# Side-chain substitutions in a minibinder against a bacterial N-acetyltransferase domain protein

Target sequence: MVLRAFNDDDFAAVHEYGADADVVRYLPGGPNTAGETRAARSRAAAVRQERPRRHDDFAVVLRAEQRLIAACGLHLSEPDSRQRFIGYALNRRHWGRGYATEAARGLLVVGFQHVGLHRIFATCDPANAASARVLEKIGMRREGQLREHVWTKGRWRDSPLYALLQREWRPEPVLQ

Starting binder sequence: TVEFEVDGRRYRVRYPRSSDDDDDDDEITAVTATANPGYVFVILEFPDGDEEFHIIYPDGSVIVVLFN

The two are predicted to dock like this:
Amino acid sequence: MVLRAFNDDDFAAVHEYGADADVVRYLPGGPNTAGETRAARSRAAAVRQERPRRHDDFAVVLRAEQRLIAACGLHLSEPDSRQRFIGYALNRRHWGRGYATEAARGLLVVGFQHVGLHRIFATCDPANAASARVLEKIGMRREGQLREHVWTKGRWRDSPLYALLQREWRPEPVLQ
Amino acid sequence: TVEFEVDGRRYRVRYPRSSDDDDDDDEITAVTATANPGYVFVILEFPDGDEEFHIIYPDGSVIVVLFN
């Protein structure tokens, strides 16, 4: 698995999952038209050029097939907080293979070991059991629920909050 | 490819930046390898300041991160 920056050749693959109603069901945006996908990629490219960089967005690529299957990211919540949050979107054709968990584990290694983060967190839709399971598999602990946290798709949505502290992080869980 | 040793074990890492051409057109300026419980973390540095991470797990699976 390779995590890399997006490029212009990724548009068709990005649009495939961004236009898929099942993929975006629990995400703030979408399903995207082609124009909306183009606009989102242009904004992401501009944000990536900001200094200091606040957001690390990755294309998730299967190395053997050279196939873009997902997006994931490590995002600054507060300046100088040593804290970031993670998110992902996985093409429906690749669900049920452990790819989201593998990519999320990679983000934890980069965040804790290279960036030097104290805390990594994520939120999900309360109905998104699959996302909650990924967060649990990577060792996150549920800390609570943010009531009416985000306005999305015509409603206020609660957000279960998951987090992992650097001192709690076990890259390979070992039964002690 | 680049070769290194961590905790008495040898590793060979093939990096993506020139793998298709059979050329070593990108010179690595530094290699850092750290043994951790459950994985080895490898940082490859390039002359342009770009970094490439390899996260090598005991089962031989690898996550490559192009972090620039």
């Amino acid at each position: 698995m390779v995590l890399r920056a997006f490029n212009d050749d990724d548009f068709a693959a990005v649009h495939e999952y961004g236009a898929d109603a099942d993929v975006v069901r629990y995400l703030p945006g979408g399903p995207n038209t082609a124009g909306e996908t183009r606009a989102a990629r242009s904004r992401a490219a501009a944000v990536r050029q900001e200094r200091p960089r606040r957001h690390d967005d990755f294309a998730v690529v299967l190395r053997a097939e050279q196939r873009l299957i997902a997006a994931c990211g490590l995002h600054l919540s507060e300046p100088d907080s040593r804290q970031r949050f993670i998110g992902y979107a996985l093409n429906r054709r690749h669900w049920g293979r452990g790819y989201a968990t593998e990519a999320a584990r990679g983000l934890l290694v980069v965040g804790f070991q290279h960036v030097g983060l104290h805390r990594i967190f994520a939120t999900c839709d309360p109905a998104n059991a699959a996302s909650a399971r990924v967060l649990e598999k990577i060792g996150m602990r549920r800390e609570g629920q943010l009531r009416e946290h985000v306005w999305t798709k015509g409603r206020w949505r609660d957000s279960p909050l998951y987090a992992l502290l650097q001192r709690e992080w076990r890259p390979e869980p070992v039964l002690q | 490819t680049v070769e290194f040793e961590v905790d008495g074990r040898r590793y060979r890492v093939r990096y993506p930046r020139s793998s298709d051409d059979d050329d070593d057109d990108d010179e690595i300026t530094a290699v850092t390898a750290t043994a951790n419980p459950g994985y080895v973390f490898v940082i490859l540095e390039f002359p342009d300041g770009d970094e490439e991470f390899h996260i090598i797990y005991p089962d031989g699976s690898v996550i490559v991160v192009l972090f620039n």

The target is a bacterial N-acetyltransferase domain-containing protein. The site spans its N-terminal strand (Met1 to Arg4), Phe58, Arg63, a helix running from Glu102 to His114, and a loop from Trp169 to Val174. The 68-residue binder meets it mainly through strands 4, 5 and 6.

All structures and effects described here are computed, so real binding may differ. Each variant is built on and compared with the template, the best design so far. Substitutions are always in the binder.

## The edge strand and its neighbours

The variant with Pro16 to Tyr and Val64 to Thr is predicted to enhance affinity for the target. Pro16 only grazes target Arg63, whereas the larger tyrosine rests against both Arg63 and Val2, a plausible source of the gain. Thr64 keeps valine's backbone hydrogen bonds to target Met1 and Leu3. Both substitutions enter the template.

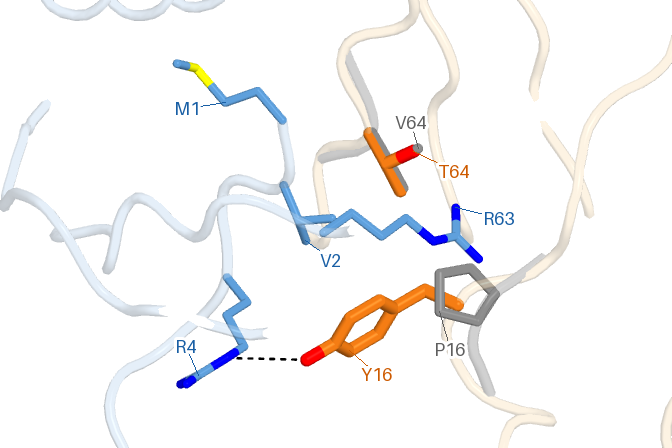
Val64 to Thr and Pro16 to Tyr, with old side chains in gray, new ones in orange, and target Met1, Val2, Arg4 and Arg63 in blue. These views use one predicted model apiece and draw its polar contacts as dashes; the description keeps to bonds found in a majority of the models.

What Tyr15 to Ile, Phe53 to Ile and Phe67 to Leu produce is tighter predicted binding. Ile15 loses a backbone hydrogen bond to target Arg63, and Ile53 stays against target His114. Leu67 keeps target Phe58 and His114 but gives up Asp56, Val110 and Val115. Binder Glu51 and Asn68 regain hydrogen bonds, to target His114 and Arg48 respectively, that the first variant had lost. Smaller side chains may let the sheet settle better, though no single substitution can be credited. All three carry forward.

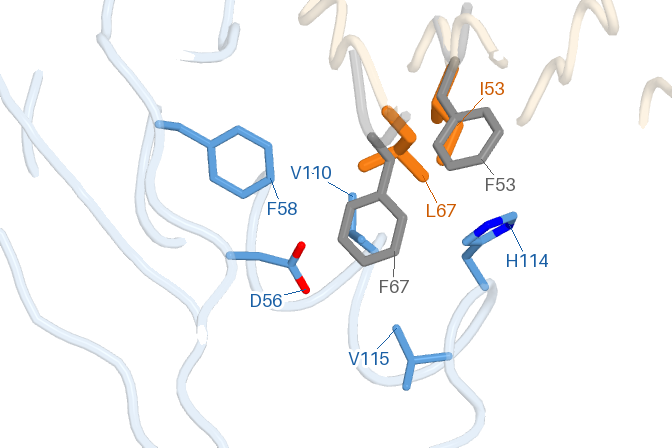
Phe67 to Leu and Phe53 to Ile, with target Asp56, Phe58, Val110, His114 and Val115.

With Glu51 to Leu, Thr64 to Leu and Leu66 to Asn, predicted affinity falls sharply. The binder adopts a different pose. Leu51 trades a hydrogen bond to target His114 for packing against His114 and Phe58, while positions 64 and 66 lose their backbone bonds to the target's first strand. Losing that pairing probably matters, and the template stays.

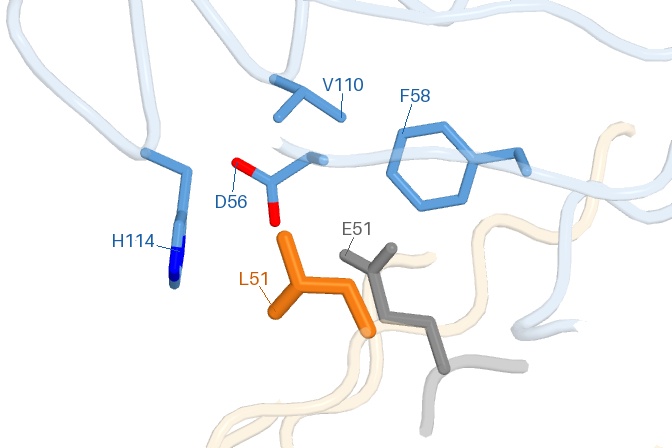
Glu51 to Leu, with the old binder laid onto the new pose beside target Asp56, Phe58, Val110 and His114.

Modelled binding improves after Leu66 to Val alone. Valine keeps the backbone pairing with target Leu3 and the packing against Arg4. Nearby, binder Arg14 and Ile15 gain backbone hydrogen bonds to target Arg63, and Tyr16 gains a hydrogen bond to Arg4. Beta-branched residues favor strands, so valine may steady this edge. Val66 joins the template.

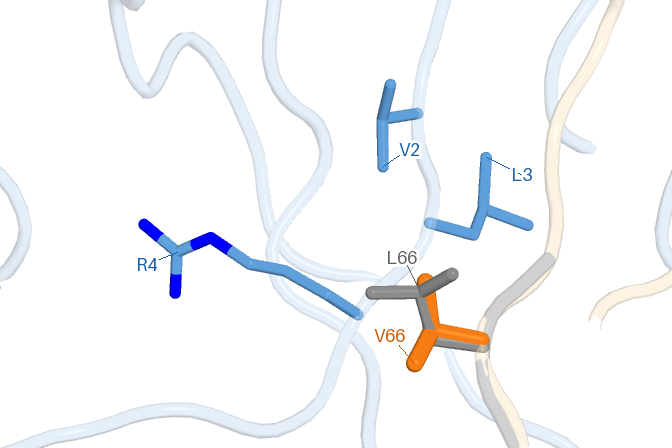
Leu66 to Val, with target Val2, Leu3 and Arg4.

## Around the target's Gln113 and C-terminal loop

The variant combining Thr34 to Leu, Asn36 to His and Phe41 to Leu is predicted to reduce affinity. Leu34, unlike threonine, packs along target Pro171 to Pro173. His36 exchanges a hydrogen bond to target Gln113 for one to Trp169, and Leu41 keeps target Val109 but swaps Gln113 for Trp169. The pose shifts, and binder Tyr16 loses target Arg4. The new loop contacts apparently fail to repay what is lost, so none is kept.

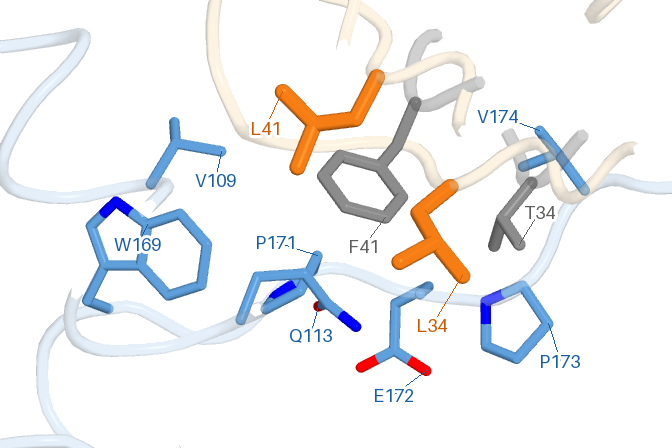
Phe41 to Leu and Thr34 to Leu, with target Val109, Gln113, Trp169 and Pro171 to Val174.

Arg9 to Glu, Gly38 to Lys and Phe41 to Asn produce much weaker predicted binding. Position 9 makes no steady contact either way. Lys38 lies along target Arg170 to Pro173, a loop that glycine only brushed. Asn41 hydrogen-bonds to target Gln113 but abandons phenylalanine's packing on Val109 and Gln113. Removing that nonpolar cover is a likely cost, although it is not isolated here.

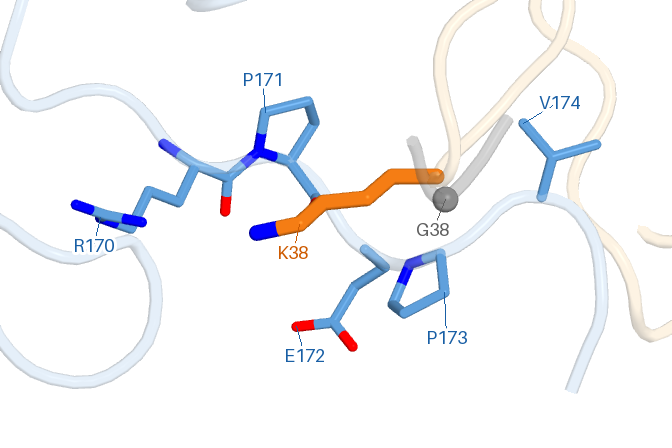
Gly38 to Lys, with target Arg170 to Val174.

## The strand pairing and the helix face

With Thr64 to Val, predicted affinity stays about where it was. This reversion preserves the backbone bonds to target Met1 and Leu3 and adds packing against Val2. Either beta-branched residue seems to serve, suggesting that Tyr16 drove the first variant's gain. The template keeps Thr64.

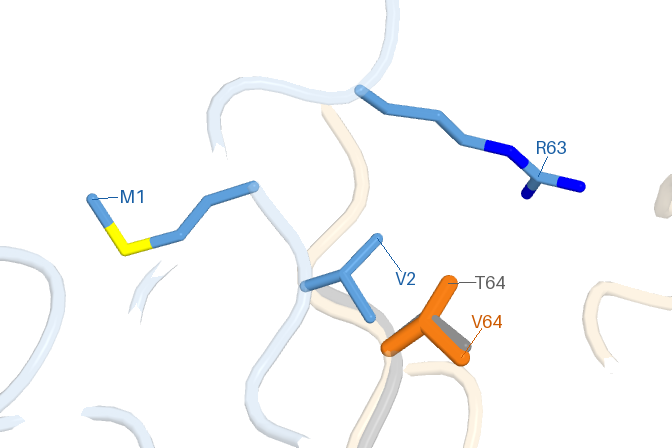
Thr64 to Val, with target Met1, Val2 and Arg63.

After Gly38 to Gln and Tyr39 to Lys, computed binding is reduced. Gln38 hardly reaches the target. Tyr39 packs against target Val109, Gln113 and Pro171 and hydrogen-bonds to Gln113, but lysine retains only Val109. Binder Asn36 also loses its bond to Gln113. A flexible, charged chain probably covers this surface less well than a flat ring.

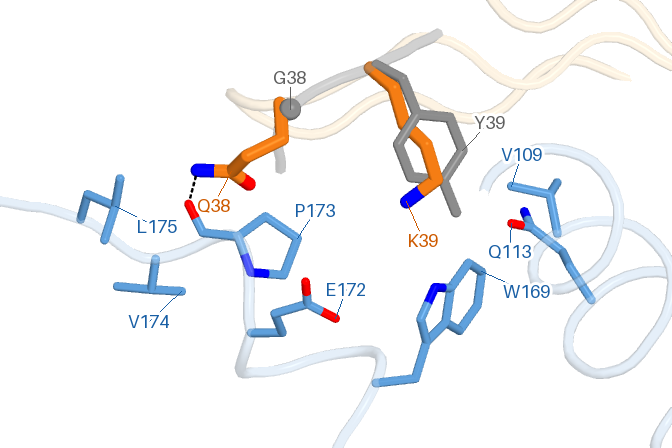
Tyr39 to Lys and Gly38 to Gln, with target Val109, Gln113, Trp169 and Glu172 to Leu175.

Pairing Phe41 to Leu with Val65 to Leu is an affinity-reducing change in the model. Position 41 loses target Val109. Leu65 still meets target Leu3 and Val110 but loses Phe58, and binder Leu67 leaves target His114. Both replacements are nonpolar, so shape is the likelier problem.

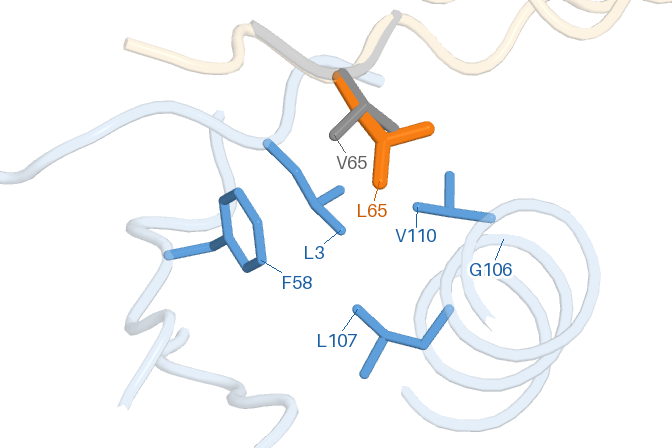
Val65 to Leu, with target Leu3, Phe58, Gly106, Leu107 and Val110.

## Near the target's His114 and Arg63

What Gly38 to Tyr, Glu51 to Leu and Tyr57 to Asp produce is far weaker modelled binding. Tyr38 reaches target Pro173, Leu51 again replaces the hydrogen bond to target His114 with packing, and Asp57 loses tyrosine's faint contact with the helix. The pose shifts, and binder Tyr39 lets go of target Gln113. Both Leu51 variants move the binder, but each carries other substitutions, so the cause remains open.

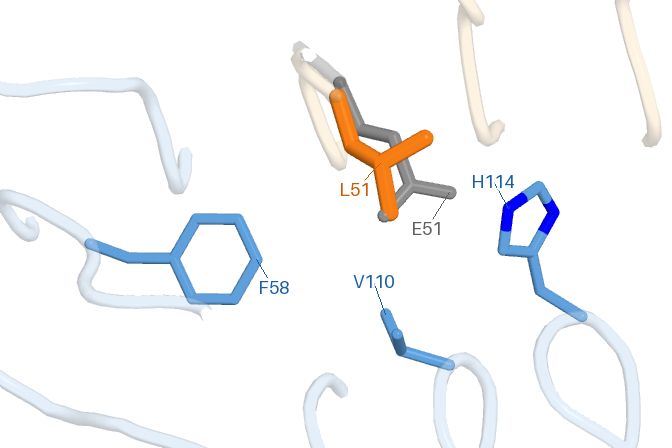
Glu51 to Leu, with the old binder laid onto the new pose beside target Phe58, Val110 and His114.

With Ile15 to Pro and Glu51 to Lys, expected affinity is essentially unchanged. Proline keeps the backbone hydrogen bond to target Arg63, while Lys51 only skims target His114. Glutamate's hydrogen bond therefore looks dispensable, and its loss alone is unlikely to explain the Leu51 variants. The template is retained.

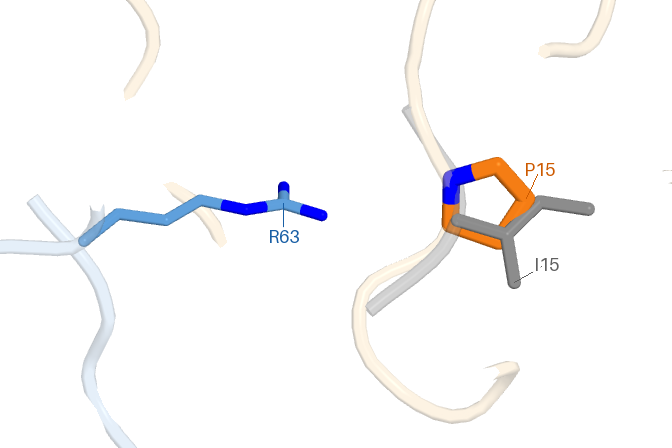
Ile15 to Pro, with target Arg63.

## The nonpolar surface along the helix

Predicted binding drops steeply after Ile15 to Ser, Ile43 to Val and Val65 to Pro. The model cannot place this variant with confidence, so its contacts are unknown. In the template, Ile15 bonds to target Arg63 through its backbone, Ile43 grazes target His114, and Val65 sits against target Leu3, Phe58 and Val110. Proline lacks a backbone NH and distorts strands, making Pro65 the main suspect.

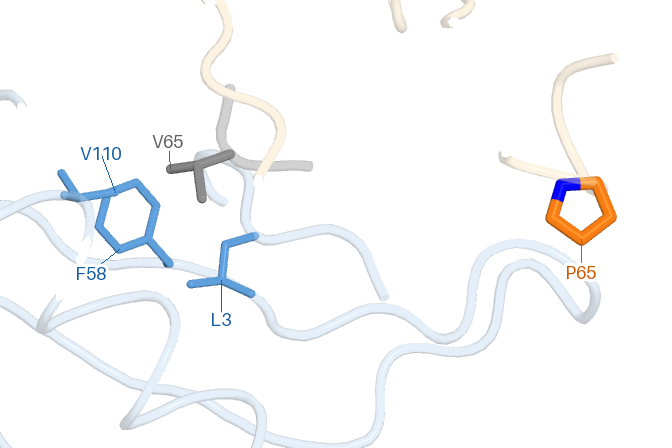
Val65 to Pro, with the variant laid onto the template's pose beside target Leu3, Phe58 and Val110.

Tyr39 to Phe is predicted to be an affinity-neutral change. Phenylalanine gives up target Gln113, hydrogen bond included, but keeps Val109 and Pro171 and adds Trp169. Set beside the Lys39 variant, this suggests that the ring matters more than the hydroxyl. Tyr39 stays.

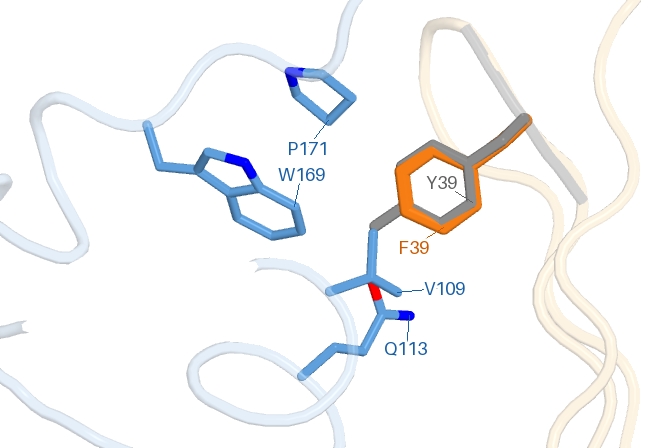
Tyr39 to Phe, with target Val109, Gln113, Trp169 and Pro171.

Ile55 to Phe and Val65 to Ala together produce much weaker computed binding. Phe55 contacts target Val109, as isoleucine does. Ala65 loses target Phe58 and scarcely reaches Leu3 and Val110, while binder Asn36 and Tyr39 lose contacts with target Gln113. Alanine may leave a cavity, and the bulkier Phe55 may also disturb the fit.

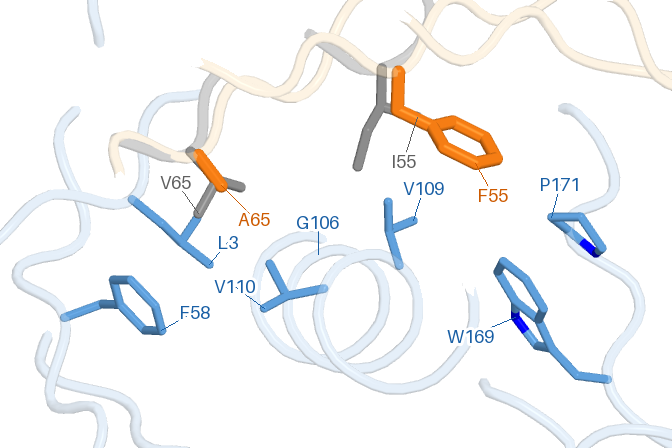
Ile55 to Phe and Val65 to Ala, with target Leu3, Phe58, Gly106, Val109, Val110, Trp169 and Pro171.

With Phe41 to Ala, Ile63 to Val and Leu67 to Arg, predicted affinity falls a long way. Ala41 loses target Val109 and nearly all contact with Gln113, and binder Val63 keeps target Glu102 but loses Gly106. Arg67 retains leucine's packing and adds a salt bridge to target Asp56 and a hydrogen bond to His114. Such polar bonds must compete with water, and may not offset the lost nonpolar surface.

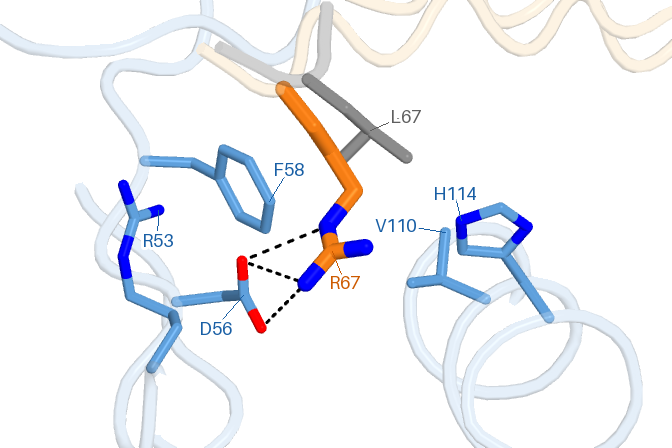
Leu67 to Arg, with target Arg53, Asp56, Phe58, Val110 and His114.

## The rim of the interface

After His54 to Phe and Pro58 to Asp, modelled binding is about the same. Position 54 only brushes target Arg63 with either side chain, and Asp58 gives up proline's contact with target Val174. These peripheral contacts seem to contribute little, and neither substitution is adopted.

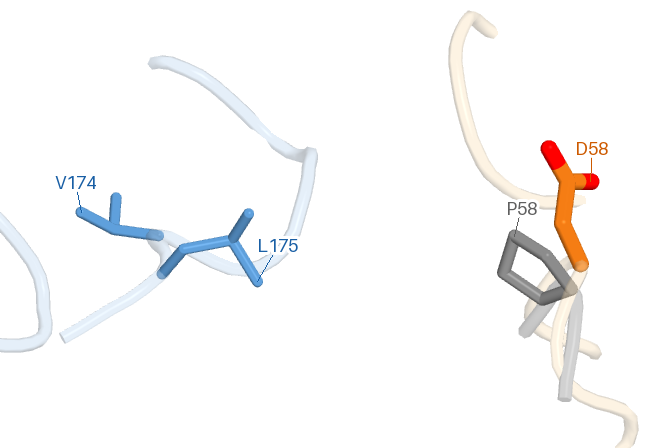
Pro58 to Asp, with target Val174 and Leu175.

## What this target wants

The best design is the template that took up Val66. It carries Ile15, Tyr16, Ile53, Thr64, Val66 and Leu67, has a confidently modelled interface, and is predicted to bind far better than the starting binder.

Final binder sequence: TVEFEVDGRRYRVRIYRSSDDDDDDDEITAVTATANPGYVFVILEFPDGDEEIHIIYPDGSVITVVLN

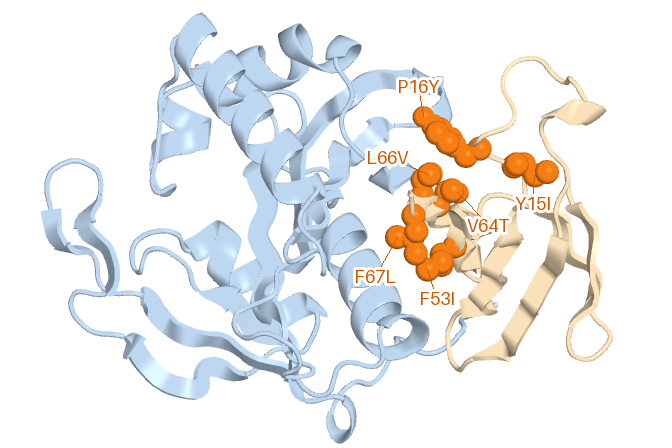
The final complex, with the target in pale blue, the binder in pale orange and side chains that differ from the start as orange spheres.

The predictions favor a binder strand that pairs with target Met1 and Leu3 through positions 62, 64 and 66, with threonine or valine at 64 and valine at 66. Between these, they favor Val65 against target Leu3, Phe58 and Val110. Every variant replacing Val65 or Phe41 fares worse, though always alongside other substitutions.

Along the target helix, they favor aromatic rings at binder positions 39 and 41 over Val109 and Gln113, with aliphatic side chains at 53, 55, 63 and 67. Tyr16 suits target Val2, Arg4 and Arg63. Binder positions 15, 54 and 58 appear tolerant, and 51 accepts either charge.

The predictions argue against disrupting the edge strand, shrinking the central nonpolar side chains, or trading their packing for extra polar bonds or contacts with the target's C-terminal loop.